The target is cobalamin adenosyltransferase from Bacteria candidate phyla, possibly a single domain of it.

Target sequence: MKEKVDYSKIKKALEASEKKAAELGIAVSTAIVDQYGDLVGFSRMEGAIKISPKFAISKAYTAGTIGMATADMAAYAGEGKPYQGMTDLFGGELTVIAGGLPVKDGNKLVGGVGVGGSSDVSQDVECAQAALAVLS

Starting binder sequence: MKKTIILLYPRETPNGFSYTVIFEYGDLTYRVEIEDKDGDIEKTIEIEAEGEASEEELEELEEMLEIFLEIIVEQLKRRRRRRR

Structure prediction before any mutation:
């Protein structure tokens, strides 16, 4: 019975994100949080832009606590939408920028993964999906 | 900055909660033990170096350690609140 992210797989998940990034020709930072949004794993590739650690951590935290891919949250936080301004809450810990994915065990949210580093955020999502595949 | 990997292993203890943290920076690896004993945060740093580091690399590692230790201390505080 798993009610939390599988810690034995954290390093392999980080490596999977990095492998995908290398295949895409980019350098990223990757973060993994547990069911409480607490950081349990982090990696930064040589050459990843200086802000990428913060993006990765914010995306992982957001997806891991809210339970929704950060790409999907943009629809709820846009101008005139119910959650407009949510990114100003909690000292800026939340983001709607794509690249964060929830980690689930059945219907239960057990954590999150986030990737930052590309000007094309769909590449961040691809790297996050590679990490998620290891964690599922 | 060199390739960085940080692994944070939480563990419940009789008097609180702790983290074992593995920092990999380039060819350097070291371990930090951080424990919250009923609100008293104690840190023990053990270096399991697997390579040689320049003065610049050690300075970069110390800066990174400061940032992530702050994150870990906040996580220990949150875990304490969740238990009570």
């Amino acid at each position: 019975m798993k009610e939390k992210v599988d810690y034995s797989k954290i390093k392999k998940a980080l490596e999977a994100s990095e492998k995908k990034a290398a295949e895409l020709g980019i350098a990223v930072s990757t973060a993994i949080v547990d069911q409480y949004g607490d950081l349990v794993g982090f990696s930064r590739m040589e050459g990843a832009i200086k802000i990428s650690p913060k993006f990765a951590i914010s995306k992982a935290y957001t997806a891991g606590t809210i339970g929704m891919a950060t790409a999907d949250m943009a629809a709820y936080a846009g101008e005139g939408k119910p959650y407009q301004g949510m990114t100003d809450l909690f000292g800026g810990e939340l983001t709607v920028i794509a690249g964060g994915l929830p980690v689930k065990d059945g219907n239960k949210l057990v954590g999150g993964v986030g990737v930052g580093g590309s000007s094309d955020v769909s590449q961040d999502v691809e790297c996050a999906q590679a990490a998620l595949a290891v964690l599922s | 900055m060199k390739k960085t990997i940080i692994l944070l292993y939480p563990r419940e203890t009789p008097n609180g909660f702790s983290y074992t943290v593995i920092f990999e920076y380039g060819d350097l690896t070291y371990r930090v033990e951080i424990e919250d004993k009923d609100g008293d945060i104690e840190k023990t740093i053990e270096i399991e170096a697997e390579g040689e580091a320049s003065e610049e690399e050690l300075e970069e590692l110390e800066e990174m350690l400061e940032i992530f230790l702050e994150i870990i201390v906040e996580q220990l505080k949150r875990r304490r609140r969740r238990r009570r």

The structures and binding effects described here, however plausible, are computed predictions and have not been measured.

In the starting binder, Lys2 grazes the target's Arg44, Glu24 forms a salt bridge with its Lys11, and Arg82 meets its Tyr36 and Asp38. Does changing lysine 2 to aspartate, glutamate 24 to tyrosine and arginine 82 to glycine make a better or a worse binder? A worse one, the prediction says, so the start remains the parent, the design that further substitutions build on. Tyr24 only leans on Lys11, Gly82 makes no lasting contact, and Asp2 sits near the target's Glu46, where like charges may repel.

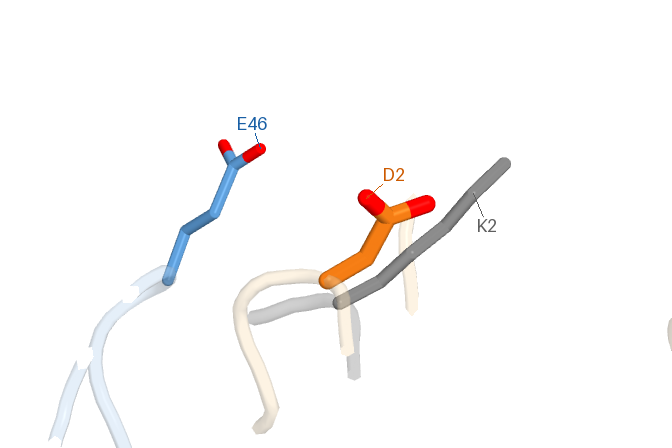
Lysine 2 to aspartate beside the target's Glu46, with the old side chain gray, the new one orange and target residues blue. These views use one predicted model apiece and draw its polar contacts as dashes; the description keeps to bonds found in a majority of the models.

On the binder's helix, Arg78 pairs with the target's Asp38, and Arg79 with both Asp34 and Asp38. Would arginine 78 to lysine and arginine 79 to glutamine, along with glutamate 24 to glutamine at the Lys11 contact, alter binding? Yes, it is predicted to be far weaker. Lys78 lies against the target's Glu93, Gln79 hydrogen-bonds to Asp38, and Gln24 hardly reaches Lys11. Losing salt bridges at all three positions probably adds up.

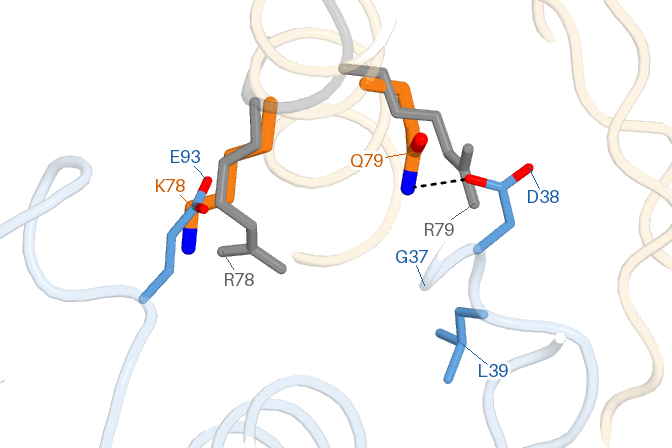
Arginine 79 to glutamine and arginine 78 to lysine near the target's Asp38 and Glu93, with the old binder laid onto the new pose.

Ile6, in the binder's first strand, rests on the target's Phe42 and hydrogen-bonds with it backbone to backbone. Does isoleucine 6 to histidine, plus arginine 82 to valine at the Tyr36 and Asp38 contact, improve binding, or is it a liability? It is a large predicted liability. Val82 loses touch with the target, and the binder's Met1 leaves the target's Arg44. His6 keeps both Phe42 contacts, though a polar ring may suit that hydrophobic spot poorly.

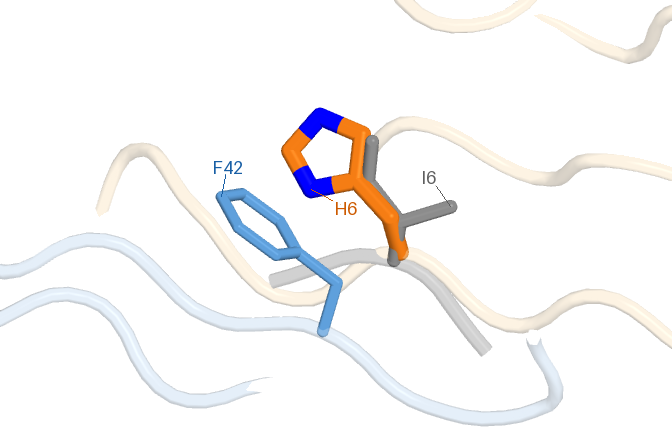
Isoleucine 6 to histidine, with the target's Phe42.

The parent's Arg78 and Arg82 both pair with the target's Asp38, and Arg82 also touches Tyr36. Is the binder better or worse with arginine 78 to serine and arginine 82 to asparagine? Neither; it is predicted to be comparable, and the parent is kept. Neither new residue holds a steady contact, so these arginines look dispensable while the binder's Arg79 remains. That points to the other substitutions as the cause of the earlier setbacks.

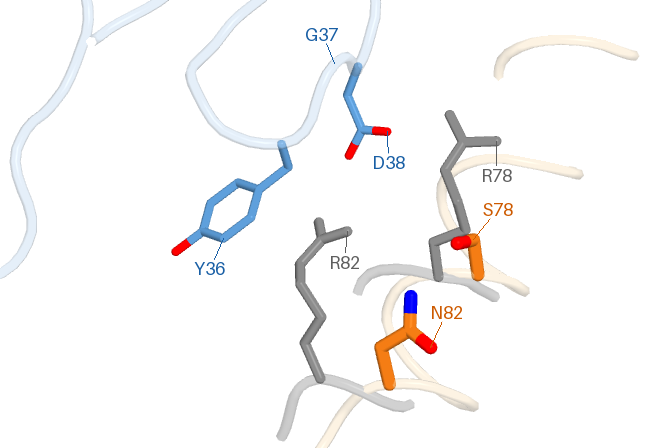
Arginine 82 to asparagine and arginine 78 to serine, with the target's Tyr36, Gly37 and Asp38.

The binder's Leu7 and Glu24 both contact the target's Lys11, while its Phe68 sits on the target's Leu39, Phe42 and Ile57. Would leucine 7 to histidine, glutamate 24 to methionine and phenylalanine 68 to tyrosine change how it binds? Yes, the modelled binding is much weaker. His7 only brushes the target and Met24 has no stable contact. Tyr68 keeps Phe42 but trades Leu39 and Ile57 for Pro53. Adding polarity at two hydrophobic positions is a plausible cause.

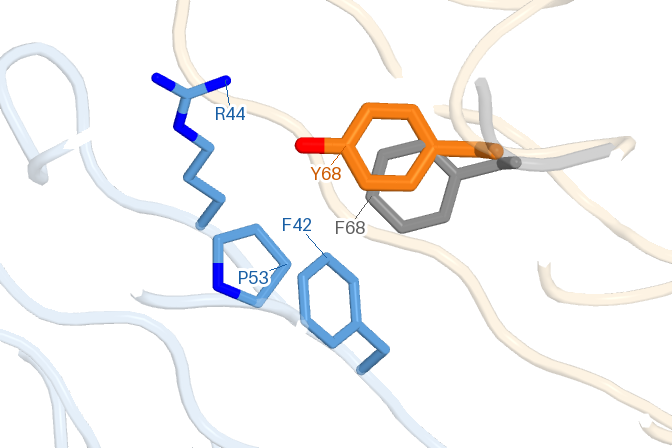
Phenylalanine 68 to tyrosine near the target's Phe42, Arg44 and Pro53, with the old binder laid onto the new pose.

The parent's Ile6 lies on the target's Phe42 and its Pro10 on Tyr7. Its Gln75 touches the target's Asp38 and Leu39 and hydrogen-bonds to the Leu39 backbone. Do isoleucine 6 to valine, proline 10 to alanine and glutamine 75 to serine help or hurt? They are predicted to hurt. Val6 retains its contacts, Ala10 scarcely meets Tyr7, and Ser75 bonds to Asp38 without reaching Leu39. All three are smaller, which may loosen the fit.

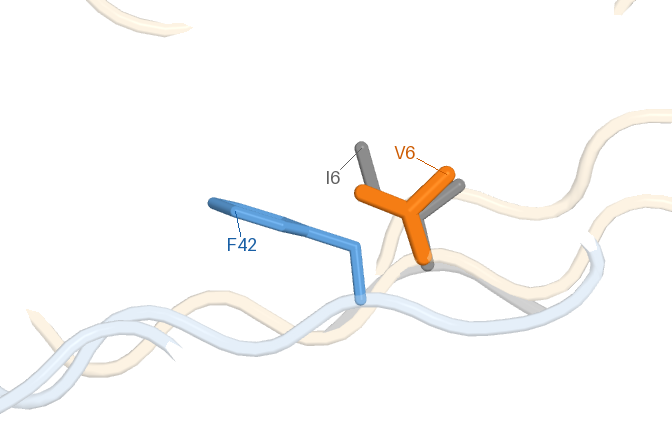
Isoleucine 6 to valine, with the target's Phe42.

In the parent, Glu24 pairs with the target's Lys11, Arg79 with Asp34 and Asp38, and Arg82 with Asp38 while touching Tyr36. Do glutamate 24 to aspartate, arginine 79 to glutamine and arginine 82 to methionine give a better or a worse binder? A worse one is predicted. Asp24 loses Lys11, Met82 keeps only Tyr36, and Gln79 offers Asp38 just a hydrogen bond. Since Arg82 could be spared earlier, the lost charge at binder position 79 is a likelier cause, though it is not isolated.

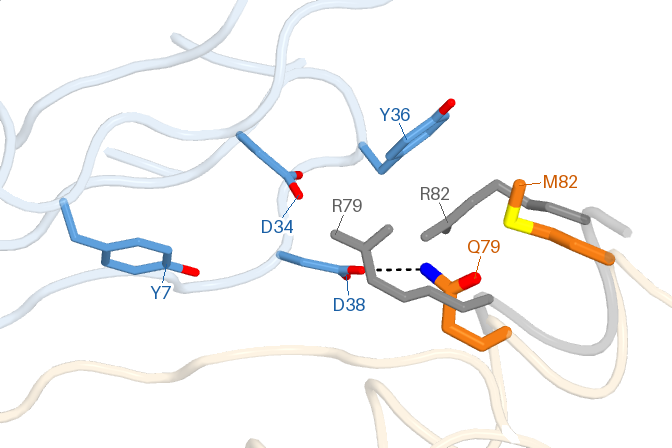
Arginine 79 to glutamine and arginine 82 to methionine, with the target's Asp34, Tyr36 and Asp38.

The binder's Lys3 forms a salt bridge with the target's Glu18, and its Leu7 lies against Lys11. Would lysine 3 to arginine and leucine 7 to phenylalanine make any difference? Yes, binding is predicted to be stronger, and this design becomes the parent. Arg3 keeps the salt bridge, while Phe7 spreads across Tyr7, Ile10, Lys11 and Leu14 of a target helix. That broader hydrophobic contact probably explains the gain, which comes even though the binder's Glu24 lets go of Lys11.

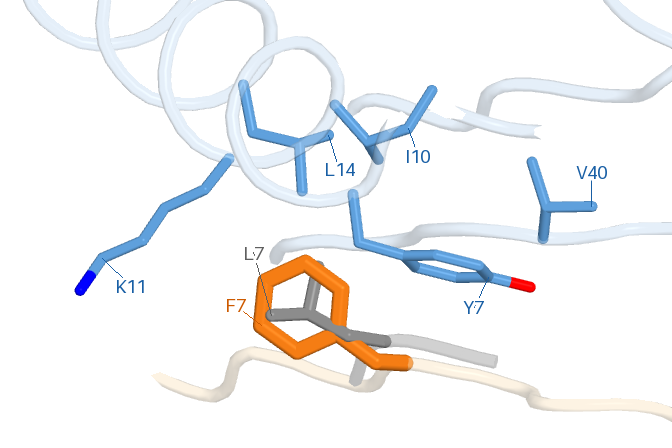
Leucine 7 to phenylalanine, with the target's Tyr7, Ile10, Lys11, Leu14 and Val40.

The new parent's Phe7 covers that helix, and its Tyr9 touches the target's Tyr7. Are phenylalanine 7 to leucine and tyrosine 9 to proline an improvement or a liability? The prediction makes them a severe liability. The binder shifts: Pro9 still touches Tyr7, but Leu7 moves to the target's Leu39 and Phe42, and the binder's Thr4 loses its backbone pairing with the target's Arg44. Leucine sat at position 7 in the start without this shift, so proline, which lacks a backbone NH, may be disrupting the strand.

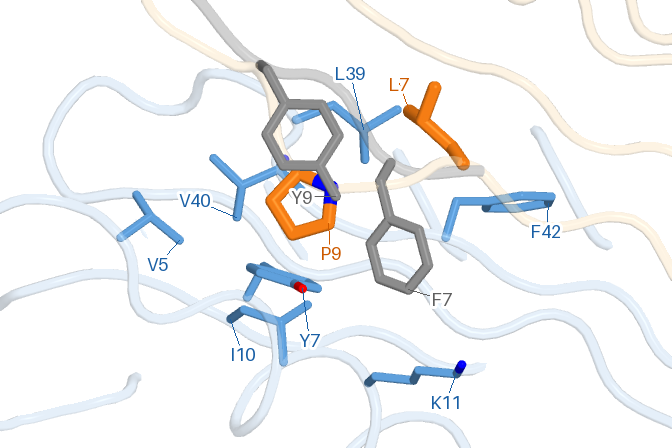
Phenylalanine 7 to leucine and tyrosine 9 to proline, with target residues including Tyr7, Leu39 and Phe42.

With the parent's Phe7 on the target helix and its Gln75 on the target's Asp38 and Leu39, do phenylalanine 7 to tyrosine and glutamine 75 to asparagine make the binder better or worse? Worse, as modelled. The binder's new tyrosine misses the target's Leu14, and Asn75 touches only Asp38. Either the added hydroxyl or the shorter reach, which gives up the Leu39 backbone bond, could be responsible.

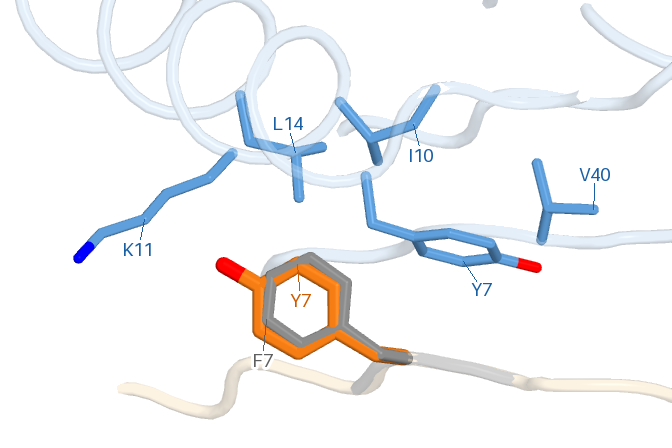
Phenylalanine 7 to tyrosine, with the target's Tyr7, Ile10, Lys11, Leu14 and Val40.

The binder's Ile5 skims the target's Leu14, Phe42 and Ser43, while its Glu63 grazes Lys50 and its Glu74 grazes Glu93. Would isoleucine 5 to valine, glutamate 63 to aspartate and glutamate 74 to lysine affect binding? No, essentially no change is predicted, and the parent stands. Val5 is just as peripheral and Asp63 has no lasting contact. Lys74 gains a salt bridge with Glu93, perhaps too exposed to add much.

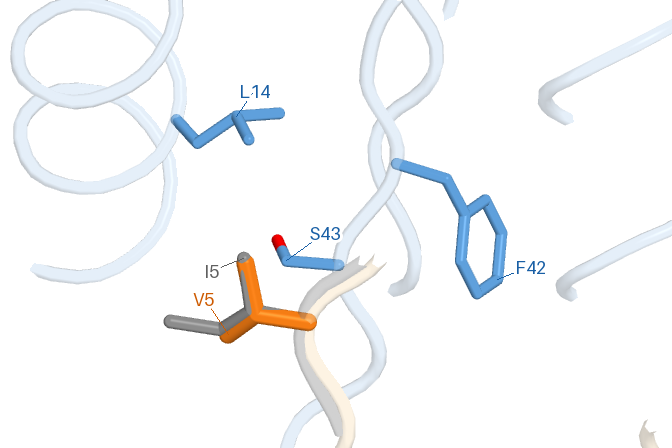
Isoleucine 5 to valine, with the target's Leu14, Phe42 and Ser43.

The parent's Ile5 and Glu63 make those same faint contacts, and its Gln75 bonds to the target's Leu39 backbone. Do isoleucine 5 to arginine, glutamate 63 to aspartate and glutamine 75 to tryptophan strengthen binding or undermine it? They are predicted to undermine it badly. Asp63 again has no partner. Arg5 pairs with the target's Glu15 and Glu18 but approaches the positive Lys11, and the binder's Arg3 loses Glu18. Trp75 abandons Leu39 for the target's Gly37 and Tyr61. Both large side chains seem to win contacts at the expense of existing ones.

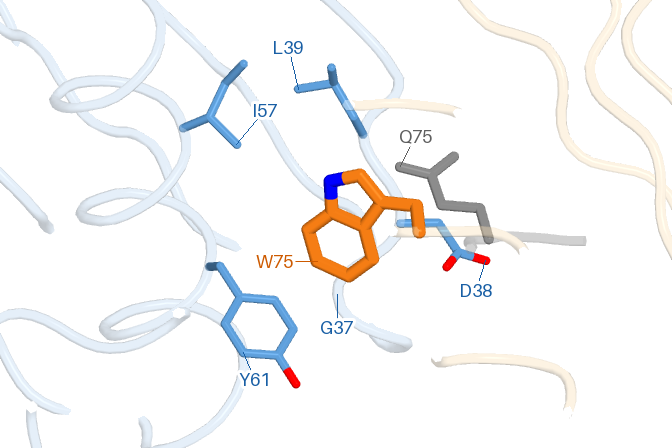
Glutamine 75 to tryptophan, with the target's Gly37, Asp38, Leu39, Ile57 and Tyr61.

The binder's Ala53, in a loop, and its Glu60 and Ile67, on the helix, make no steady contact with the target. Do alanine 53 to leucine, glutamate 60 to aspartate and isoleucine 67 to leucine yield a better or a worse binder? A better one, by prediction, and it becomes the parent. Leu53 remains out of contact, but Asp60 forms a salt bridge with the target's Arg44 and Leu67 rests on its Lys54. The binder's Lys2 and Thr4 also gain hydrogen bonds to Arg44, and its Glu63 pairs with Lys50. This network probably helps, though no single substitution can take the credit.

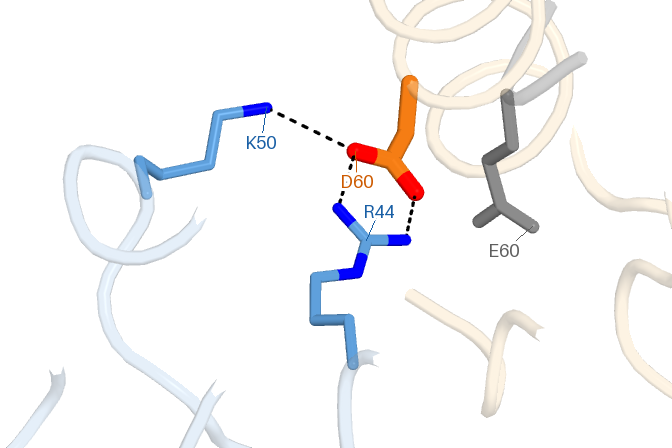
Glutamate 60 to aspartate, with the target's Arg44 and Lys50.

Now the parent's Lys2 bonds through its backbone to the target's Arg44, while Phe68 covers the target's Leu39, Phe42 and Ile57, and Gln75 holds Leu39. Would lysine 2 to glutamate, phenylalanine 68 to methionine and glutamine 75 to asparagine shift binding? Yes, it is expected to weaken. Glu2 loses the Arg44 bond and nears the target's negative Glu46, Met68 misses Ile57, and Asn75 again lets go of Leu39. Each echoes an earlier setback, and any could contribute.

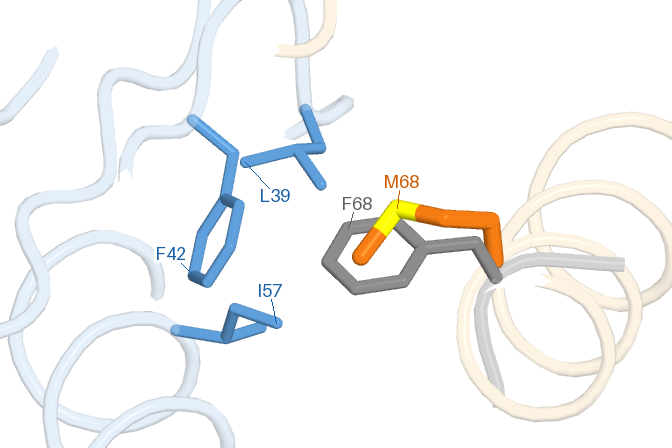
Phenylalanine 68 to methionine, with the target's Leu39, Phe42 and Ile57.

The parent's Ile5 just brushes the target's Phe42 and Ser43, and its Ile34 and Glu74 have no steady target partner. Are isoleucine 5 to valine, isoleucine 34 to methionine and glutamate 74 to lysine a help or a liability? Neither; the predicted effect is neutral, and they are not kept. Val5 stays marginal and Met34 out of contact. Lys74 again pairs with the target's Glu93, suggesting that this bridge adds little.

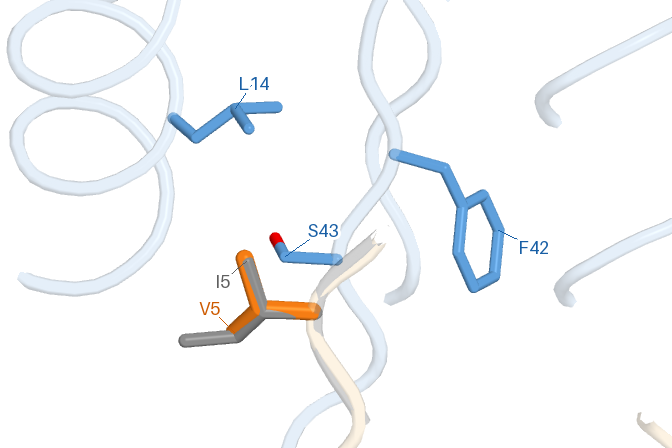
Isoleucine 5 to valine, alongside the target's Leu14, Phe42 and Ser43.

The backbone of the binder's Lys2 bonds to the target's Arg44, while its Glu12 has no steady contact. Do lysine 2 to leucine and glutamate 12 to aspartate leave a better or a worse binder? Neither; the two designs are predicted to be comparable, so the parent stays. Leu2 keeps the backbone bond and Asp12 stays clear of the target. Binder position 2 apparently needs no positive charge, although both designs with a negative one fared worse.

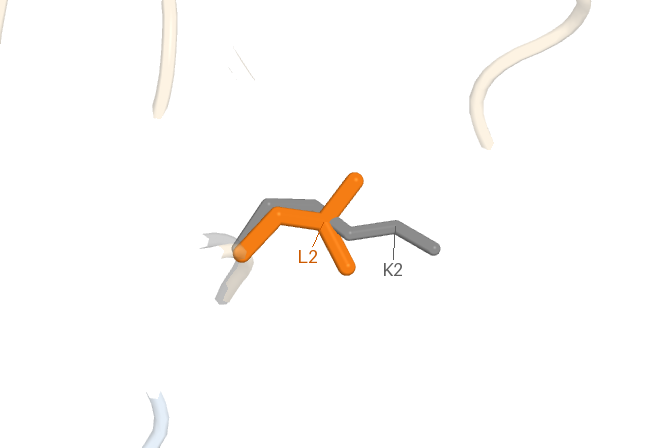
Lysine 2 to leucine, with no target residue close enough to be drawn.

The best design overall carries lysine 3 to arginine, leucine 7 to phenylalanine, alanine 53 to leucine, glutamate 60 to aspartate and isoleucine 67 to leucine. It is predicted to bind better than the start, with a confidently modelled interface.

Final binder sequence: MKRTIIFLYPRETPNGFSYTVIFEYGDLTYRVEIEDKDGDIEKTIEIEAEGELSEEELEDLEEMLELFLEIIVEQLKRRRRRRR

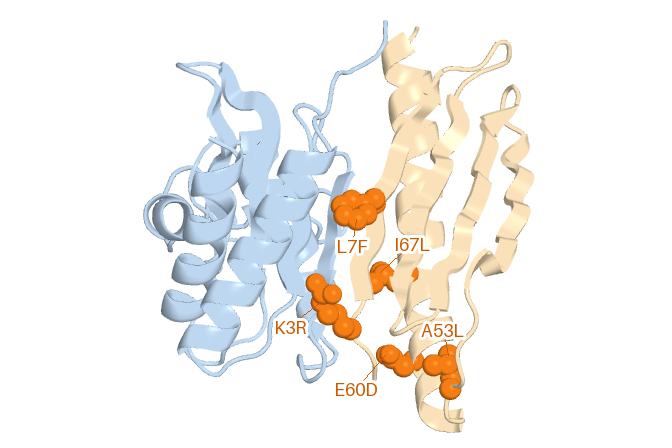
The whole final complex, with the target pale blue, the binder pale orange and side chains that differ from the start as orange spheres.

For this target, the predictions favor a binder strand whose Thr4, Ile6 and Leu8 pair backbone to backbone with the target's Arg44, Phe42 and Val40. They favor hydrophobic side chains around it: isoleucine at binder position 6, phenylalanine at 7 against the target helix bearing Leu14, and phenylalanine at 68 over the target's Leu39, Phe42 and Ile57.

On the binder's helix, they favor Gln75 reaching the target's Leu39 backbone, Arg79 facing Asp34 and Asp38, and Asp60 and Glu63 facing Arg44 and Lys50, with Leu67 on Lys54. A positive residue at binder position 3 suits the target's Glu18. Salt bridges from binder positions 24, 74, 78 and 82 appear optional.

Judging from substitutions made in combination, the predictions argue against an acid at binder position 2, polar rings at 6, 7 or 68, arginine at 5, proline at 9, a shorter or bulkier residue at 75, and loss of the charge at 79.